Mutating an antibody Fv against a bacterial ASCH domain-containing protein

The target was a bacterial ASCH domain-containing protein: MATFELTTHPLAFAHMEGGVKTVFVMPWSTPLSVMSSGDRIEFDDLGSISIGMVKRYPSLDELLEAEGFVNVVPEADDPDHAARLLRTSPGWNQTAERSNGVLAFRVRWAKRKA

The starting binder was an antibody Fv: VH: QVQLQESGPGLVKPSETLSLTCTVSGGSISSRTSRWGWIRQPPGKGLEWIGSIYASGSTDYNPSLKSRVTISVDTSKNQFSLKMNSMTAADTAVYYCARDQEGDPYSLYYIGFKAFAYWGQGTLVTVSS VL: QSALTQPPSVSGAPGQRVAISCTGSSALIGAGSFVHWYQQLPRTAPKLLIYGSDNRASGVPDRFSGSQSGTSASLVITGLQPEDEADYFCQSYESSISAFVFGTGTKVTVL

Backbone model:
């Protein structure tokens, strides 16, 4: 089991904690590509999530269709809105997305940090 | 567009307490996505992280400095501060305030890393009698 | 107490390739860890250059690239320019003690 250190918005974490956001997504990168079931992501002082399944898609649009955009971005109105919210993140690497695709991390559980 | 500016005394006597303030402009310190840090650099030497504070008020400190460091936030003034007790000559350094690579507050699915994307200009603090 | 070790200096002529290594324990550079790189020009604050091991920060030229393998990370500058003469620091995060750790620093000299 490995623990990965990232940051996210408190509302996104709350959505994972509440079970409405069941998929966490990142552009592909070498460190993230080795994540597997049972690994964790720790989000600053918010808490952590456990990863169930990791799946790579050639594009964000394909990911959002396959996983269901509401499971990734519950507040989005449609898949295009979901994609725009993700791609405008400061840490979103669009070159990596175009070159290597995106990773879907199925959230097994979320635990808020006491 | 976020800008940070350190302020405080440039000279501190040995054994006294350093107090520095970082004023944030072009953004809100109370943003839920933000982590604010203090890093120092002795002249001609490397960078040393002192500690960080989240908008929640939670803090993390360098274990080697933890016993004498306090970081606080004042959201009404859009500032965060460093207090370091028992200063010695070894604490002479340029002190930087910095903000992590947090997303747009309206981006709910940003990707953030534990890195400092925005830095102040730095302020030299000399510890001398 | 973990450290990130970098060579004290590297040099190259304009147009050449230089590489800066950053090595540490698996707690700092390994599965679950990301390495970030900063450029510090003379008399200026550090500037985030590479984040997440291989992502260029906004405005950073294509000649800068980062990579990570095993317990080592690397910053590569191709087509070295005079303005690249600076100090370069790697940085990671040690989760067990909730600490940011900077590398020892590398001075790049353009000949």
């Amino acid at each position: 089991m490995a623990t990965f250190e990232l940051t996210t918005h408190p509302l996104a974490f709350a959505h994972m904690e509440g079970g409405v956001k069941t998929v966490f997504v990142m552009p592909w990168s070498t460190p993230l590509s080795v994540m597997s079931s049972g690994d964790r992501i720790e989000f600053d002082d918010l808490g952590s999530i456990s990863i169930g399944m990791v799946k790579r898609y050639p594009s964000l649009d394909e990911l959002l269709e396959a996983e269901g955009f509401v499971n990734v971005v519950p507040e989005a109105d449609d898949p295009d809105h979901a994609a725009r919210l993700l791609r405008t993140s400061p840490g979103w690497n669009q070159t990596a997305e175009r070159s290597n695709g995106v990773l879907a991390f199925r959230v097994r559980w979320a635990k808020r940090k006491a | 567009q976020v800008q940070l500016q350190e302020s405080g005394p440039g000279l501190v006597k040995p054994s006294e307490t350093l107090s520095l303030t970082c004023t944030v402009s072009g953004g809100s310190i109370s943003s839920r996505t933000s982590r604010w840090g203090w890093i120092r650099q002795p002249p001609g030497k490397g960078l040393e992280w002192i500690g960080s504070i989240y908008a929640s008020g939670s803090t993390d400190y360098n274990p080697s400095l933890k016993s004498r460091v306090t970081i606080s936030v004042d959201t009404s003034k859009n500032q965060f501060s460093l207090k370091m007790n028992s200063m010695t000559a070894a604490d002479t350094a340029v002190y930087y305030c910095a903000r992590d690579q947090e997303g747009d507050p309206y981006s709910l699915y940003y990707i953030g890393f534990k890195a400092f994307a925005y830095w102040g200009q730095g302020t030299l603090v000399t510890v001398s009698s | 107490q973990s450290a990130l070790t970098q060579p004290p200096s590297v040099s190259g002529a304009p147009g050449q390739r230089v590489a800066i290594s950053c090595t540490g324990s698996s707690a700092l550079i390994g599965a679950g860890s990301f390495v970030h790189w900063y450029q510090q020009l003379p008399r200026t604050a550090p500037k985030l250059l590479i984040y997440g091991s291989d992502n260029r920060a906004s405005g950073v030229p294509d000649r800068f690239s980062g990579s990570q393998s095993g317990t080592s990370a690397s910053l590569v500058i191709t087509g070295l320019q005079p303005e690249d003469e600076a100090d370069y620091f790697c940085q990671s995060y040690e989760s067990s003690i909730s600490a940011f750790v900077f590398g020892t620093g590398t001075k790049v000299t353009v000949l």

At the site, heavy CDR-H3 ran along target T7 to H9 and reached S89 to W92. Heavy R35 and K114 met an acidic patch formed by target E5 and D44, while light CDR-L1 covered hydrophobic target F4, L6, P31 and L32. Residues are numbered sequentially along each chain, not by an antibody scheme. All structures and outcomes were computed predictions, and none was confirmed by experiment.

1. The first round combined heavy Y110N+G112Q in CDR-H3. The tyrosine had touched target T8, H9 and S89, and the glycine backbone had hydrogen-bonded to target T7. The modelled interface deteriorated, so the starting design remained the running best. The variant could not be placed reliably on the target. Loss of the ring or crowding beside T7 could have been responsible.

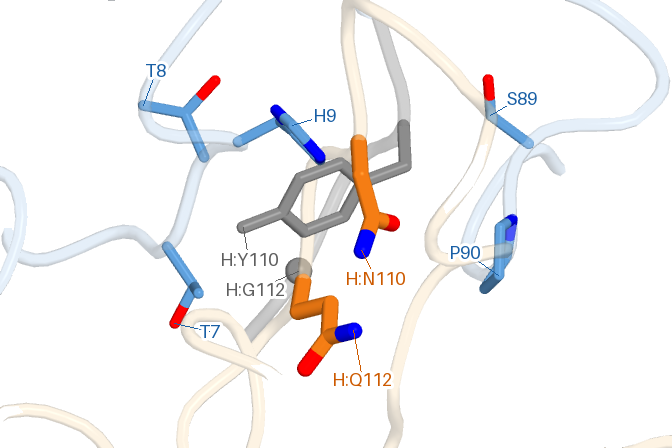
Heavy Y110N+G112Q near target T7, T8, H9 and S89, with old side chains gray, new ones orange and target residues blue. Throughout, dashed lines are the polar contacts of just the one model drawn; the text counts only contacts that most of the models share.

2. Next came heavy E102G + light F34L. The CDR-H3 glutamate had only grazed target P90, whereas the CDR-L1 phenylalanine had rested on target F4, L6, P31 and L32. Computed binding went up, and both mutations were kept. The glycine stayed marginal, and the leucine retained target F4 and P31. Heavy I111 gained target F24, although heavy L108 and Y110 lost contacts. A smaller hydrophobe may have fitted better, or removing a charge may have suited the acidic target, but neither mutation was tested alone.

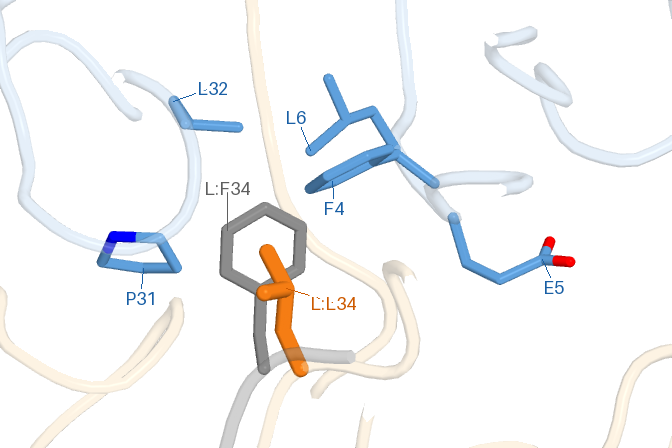
Light F34L beside target F4, L6, P31 and L32.

3. Light Y51Q replaced a framework tyrosine that lay against target G91. The modelled interaction got stronger, making this the running best. The glutamine hardly reached G91, and heavy Y110 and I111 lost some packing, but light D54 gained a hydrogen bond to target T30. Removing the ring perhaps let neighboring CDR-L2 settle closer.

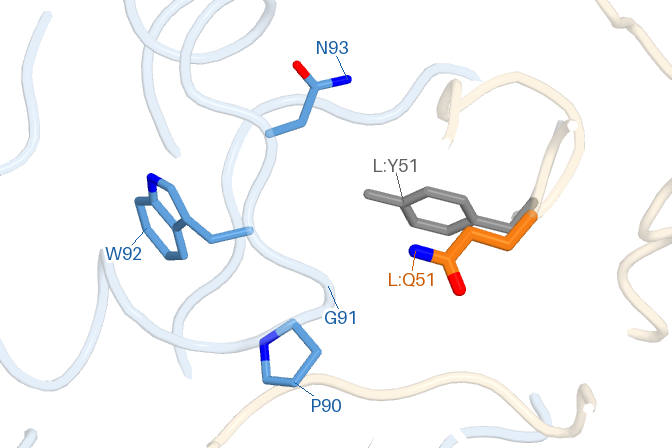
Light Y51Q beside target P90, G91, W92 and N93.

4. Heavy L108I altered a CDR-H3 leucine that, in the running best, touched target H9. Computed binding was essentially unchanged, and the leucine stayed. Isoleucine met target L11 and E75 instead, while heavy Y110 gained a backbone hydrogen bond to target H9. The new contacts apparently just compensated for the old.

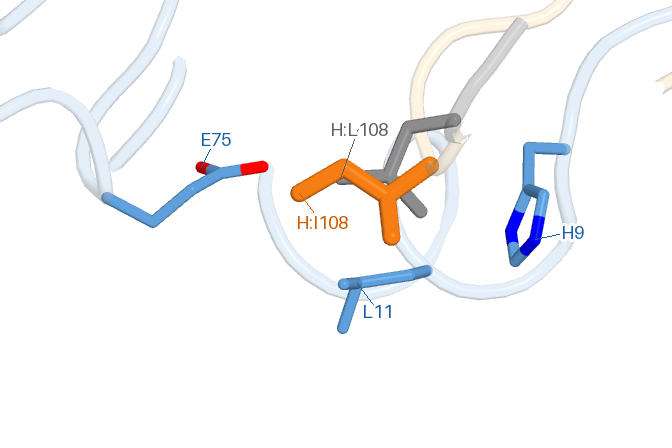
Heavy L108I with target H9, L11 and E75.

5. Heavy K114P replaced the CDR-H3 lysine that formed salt bridges with target E5 and D44. The modelled interface deteriorated sharply, and the mutation was discarded. No dependable pose emerged. Proline cannot pair with carboxylates and also restricts the backbone, so both charge pairing and loop shape may have suffered.

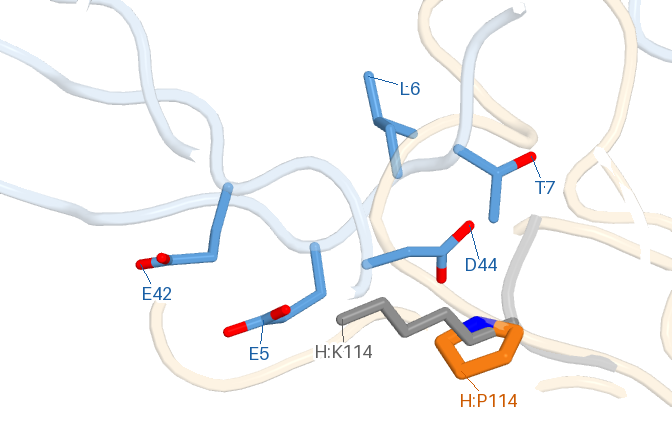
Heavy K114P, overlaid on the earlier pose, near target E5, E42 and D44.

6. In CDR-L2, light D54W exchanged the aspartate hydrogen-bonded to target T30 for tryptophan. This was expected to hurt badly and was not kept. The ring lay against target T30 and P31 without that bond, and light S95 gained a hydrogen bond to target E5. A short polar group seemed to suit this spot better than a broad aromatic surface.

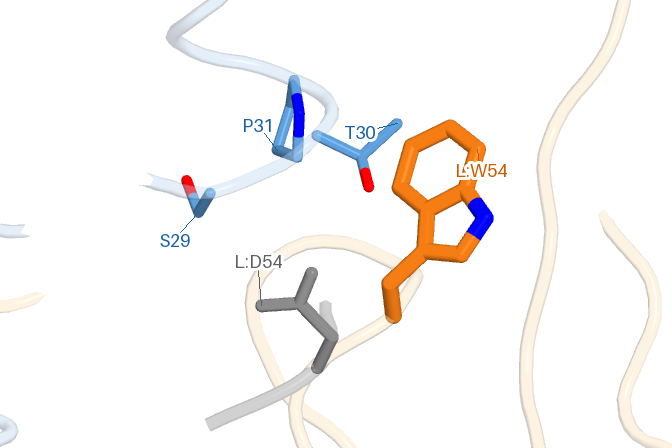
Light D54W beside target S29, T30 and P31.

7. Heavy Y54F removed the hydroxyl from a CDR-H2 tyrosine resting on target D45. The modelled interaction held about level, leaving the running best as it was. Phenylalanine touched target D44 and D45, suggesting that the ring sufficed at this stage.

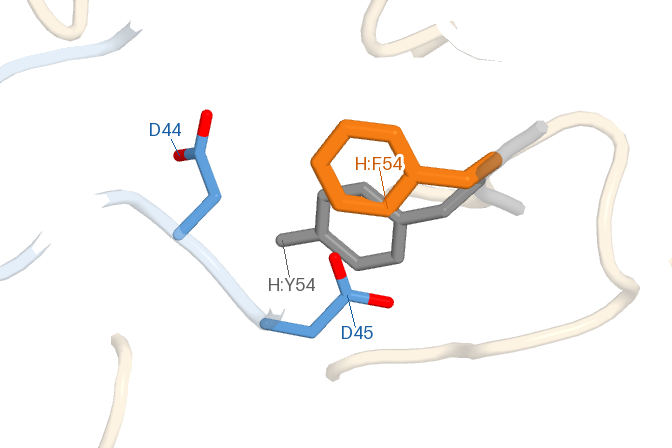
Heavy Y54F with target D44 and D45.

8. Heavy R32Y changed a CDR-H1 arginine that merely brushed target P10. It made little difference to computed binding and was not carried forward. The tyrosine found no stable partner, as might be expected at the rim of an interface. Contacts shifted elsewhere, including new hydrogen bonds from light N55 and R56, without net benefit.

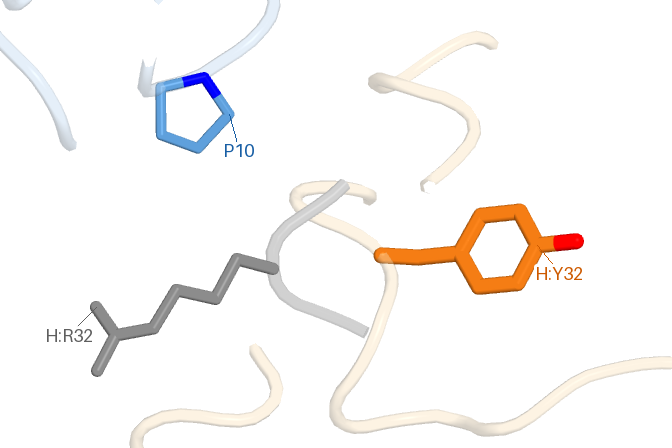
Heavy R32Y near target P10.

9. This round paired heavy G112A + light G32W. The heavy glycine had bonded through its backbone to target T7, and the light one, in CDR-L1, had skimmed target T3, F4 and E5. Computed binding went down steeply, so both glycines stayed. With the pose uncertain, the cause could not be assigned, since either added side chain might have crowded the target or distorted its own loop.

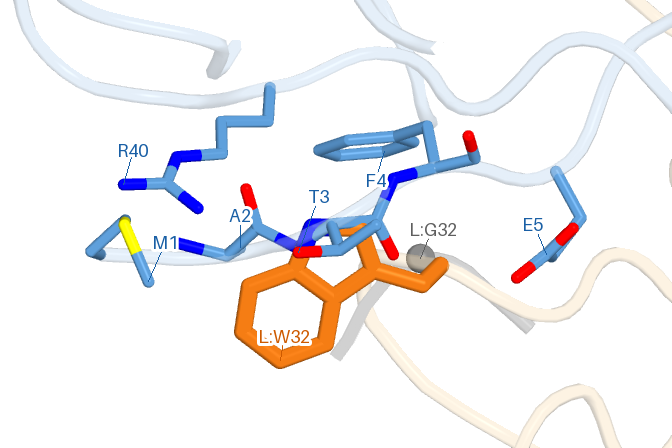
Light G32W, overlaid on the earlier pose, near target T3, F4 and E5.

10. Heavy L108M+G112N changed the CDR-H3 leucine against target H9 and the glycine bonded to target T7. The modelled interaction got much weaker, and the pair was dropped. No trustworthy contacts could be read. Because heavy position 108 had tolerated isoleucine, the glycine mutation was the likelier cause, though this round did not isolate it.

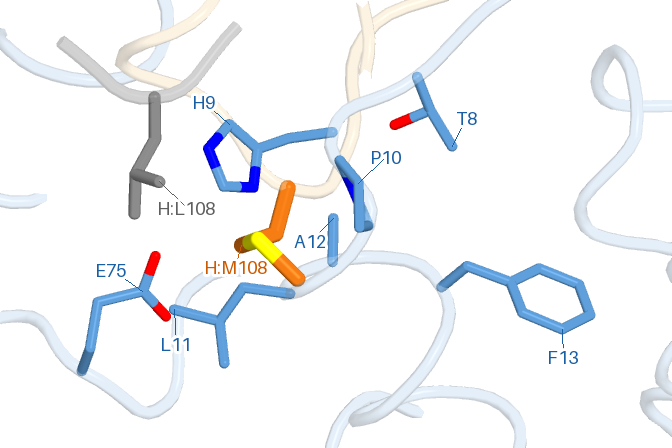
Heavy L108M, overlaid on the earlier pose, near target H9, L11 and E75.

11. Heavy G112V alone changed the glycine paired with target T7. The modelled interface deteriorated severely, and the running best stood. The variant had no reliable placement, but here a single mutation was responsible. Close backbone pairing probably left no room for a side chain, or required a conformation favored by glycine. Either explanation also fitted the variants carrying glutamine, alanine and asparagine there.

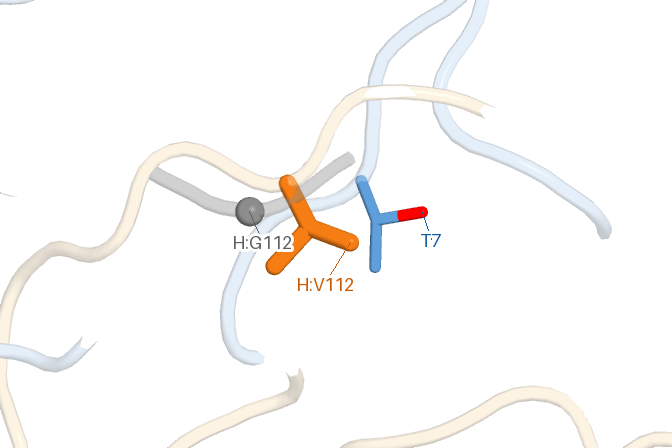
Heavy G112V beside target T7.

12. Heavy Y109F + light S95Y followed. The CDR-H3 tyrosine had made a backbone hydrogen bond with target H9 and touched target S89 and P90, while the CDR-L3 serine had contacted target E5. Together they were expected to hurt greatly, and neither was retained. The pose was too uncertain to show whether the missing heavy-chain hydroxyl or the added light-chain bulk mattered more.

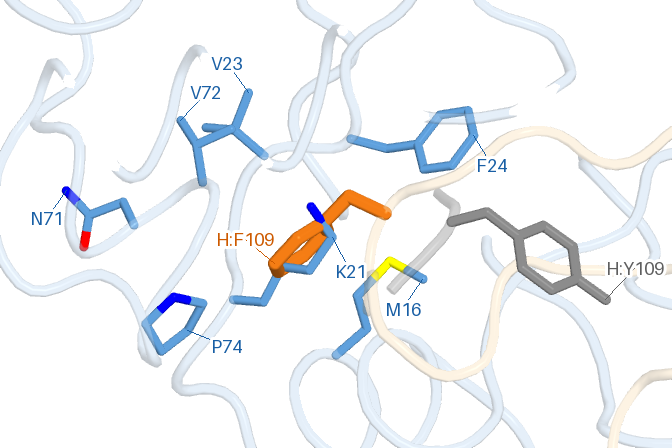
Heavy Y109F, overlaid on the earlier pose, near target K21, V23, F24 and P74.

13. Heavy L108N put a polar amide in place of the leucine touching target H9. Computed binding scarcely moved, and leucine was again retained. Asparagine made only glancing contact with target H9, L11 and E75, while heavy K114 picked up target L6. Hydrophobic packing at heavy position 108 therefore appeared dispensable.

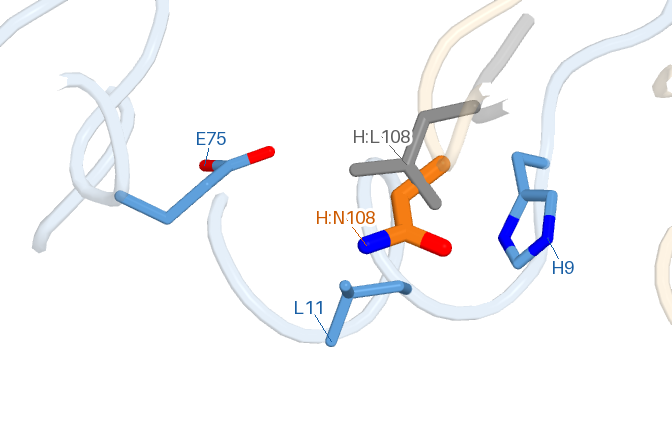
Heavy L108N with target H9, L11 and E75.

14. Light N55Q lengthened a CDR-L2 side chain that rested on target N93. The modelled interface improved greatly, giving a new running best. Glutamine hydrogen-bonded to the backbone of target P27 and W28 and contacted target S29, N93 and A96. Light Q51 also bonded to the target G91 backbone, and heavy I111 and K114 gained target F24 and L6, respectively. The extra methylene probably brought the amide within comfortable reach of the target's main chain.

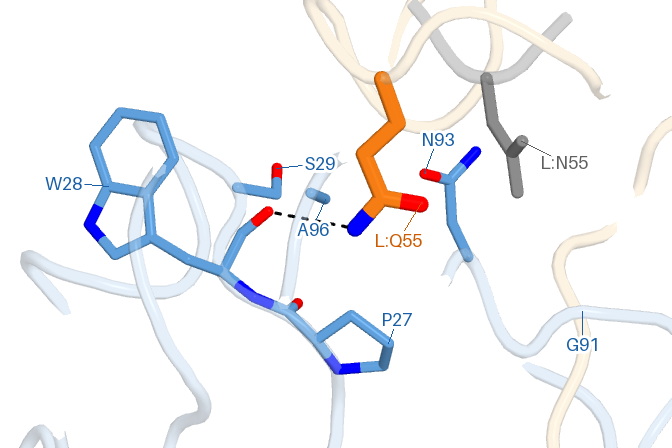
Light N55Q among target P27, W28, S29, N93 and A96.

15. Heavy L108S + light L34Y replaced two leucines, the heavy one now against target E75 and L85, the light one against target F4 and P31. The modelled interaction became far weaker, and both leucines stayed. Serine hydrogen-bonded to target E75, and tyrosine spread onto target E5, L6 and L32, but light G52 lost its bond to target S29 and heavy Q101 and K114 lost packing. Given the earlier tolerance at heavy position 108, the bulky tyrosine was the more plausible cause, although it was not tested separately.

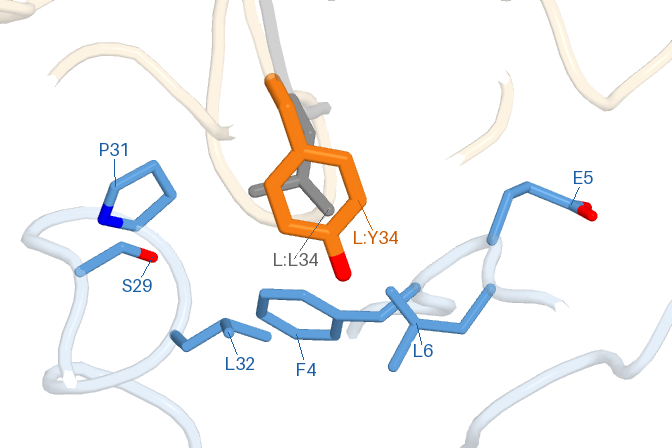
Light L34Y beside target F4, E5, L6, P31 and L32.

16. Heavy T33S trimmed a methyl group from the CDR-H1 threonine touching target P10. The modelled interface was about as good as before, and the mutation was not adopted. Serine kept the contact, so the methyl apparently contributed little.

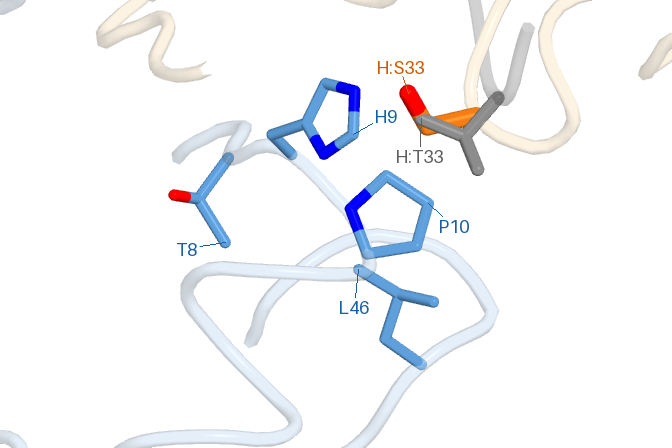
Heavy T33S near target T8, H9 and P10.

The best design overall came from round 14 and carried heavy E102G + light F34L+Y51Q+N55Q, with computed binding far above that of the start: VH: QVQLQESGPGLVKPSETLSLTCTVSGGSISSRTSRWGWIRQPPGKGLEWIGSIYASGSTDYNPSLKSRVTISVDTSKNQFSLKMNSMTAADTAVYYCARDQGGDPYSLYYIGFKAFAYWGQGTLVTVSS VL: QSALTQPPSVSGAPGQRVAISCTGSSALIGAGSLVHWYQQLPRTAPKLLIQGSDQRASGVPDRFSGSQSGTSASLVITGLQPEDEADYFCQSYESSISAFVFGTGTKVTVL

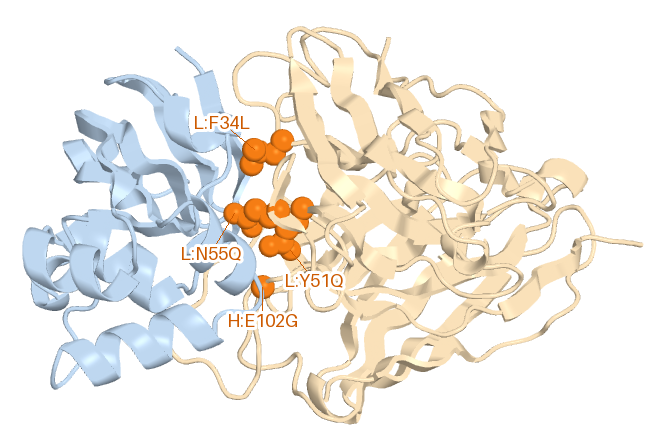
The final complex, with the target pale blue, the binder pale orange and side chains that differ from the start as orange spheres.

Against this target, the predictions favored a heavy CDR-H3 with glycine at 112, pairing its backbone with target T7, and lysine at 114, bridging target E5 and D44. Heavy R35 also paired with D44, and hydrophobic heavy I111 and F113 covered target L6, F24, M26 and W92, although these binder positions were never varied. On the light chain, the predictions favored glutamines at 51 and 55 to reach target backbone groups, aspartate at 54 for target T30 and, less certainly, a modest hydrophobe at 34 for target F4 and P31. Heavy positions 32, 33, 54 and 108 tolerated the single mutations tried, without gain. The clearest things to avoid were a side chain at heavy 112, proline at heavy 114 and tryptophan at light 54. Introducing large aromatics at light 32, 34 and 95 was also suspect, but only on the evidence of paired mutations.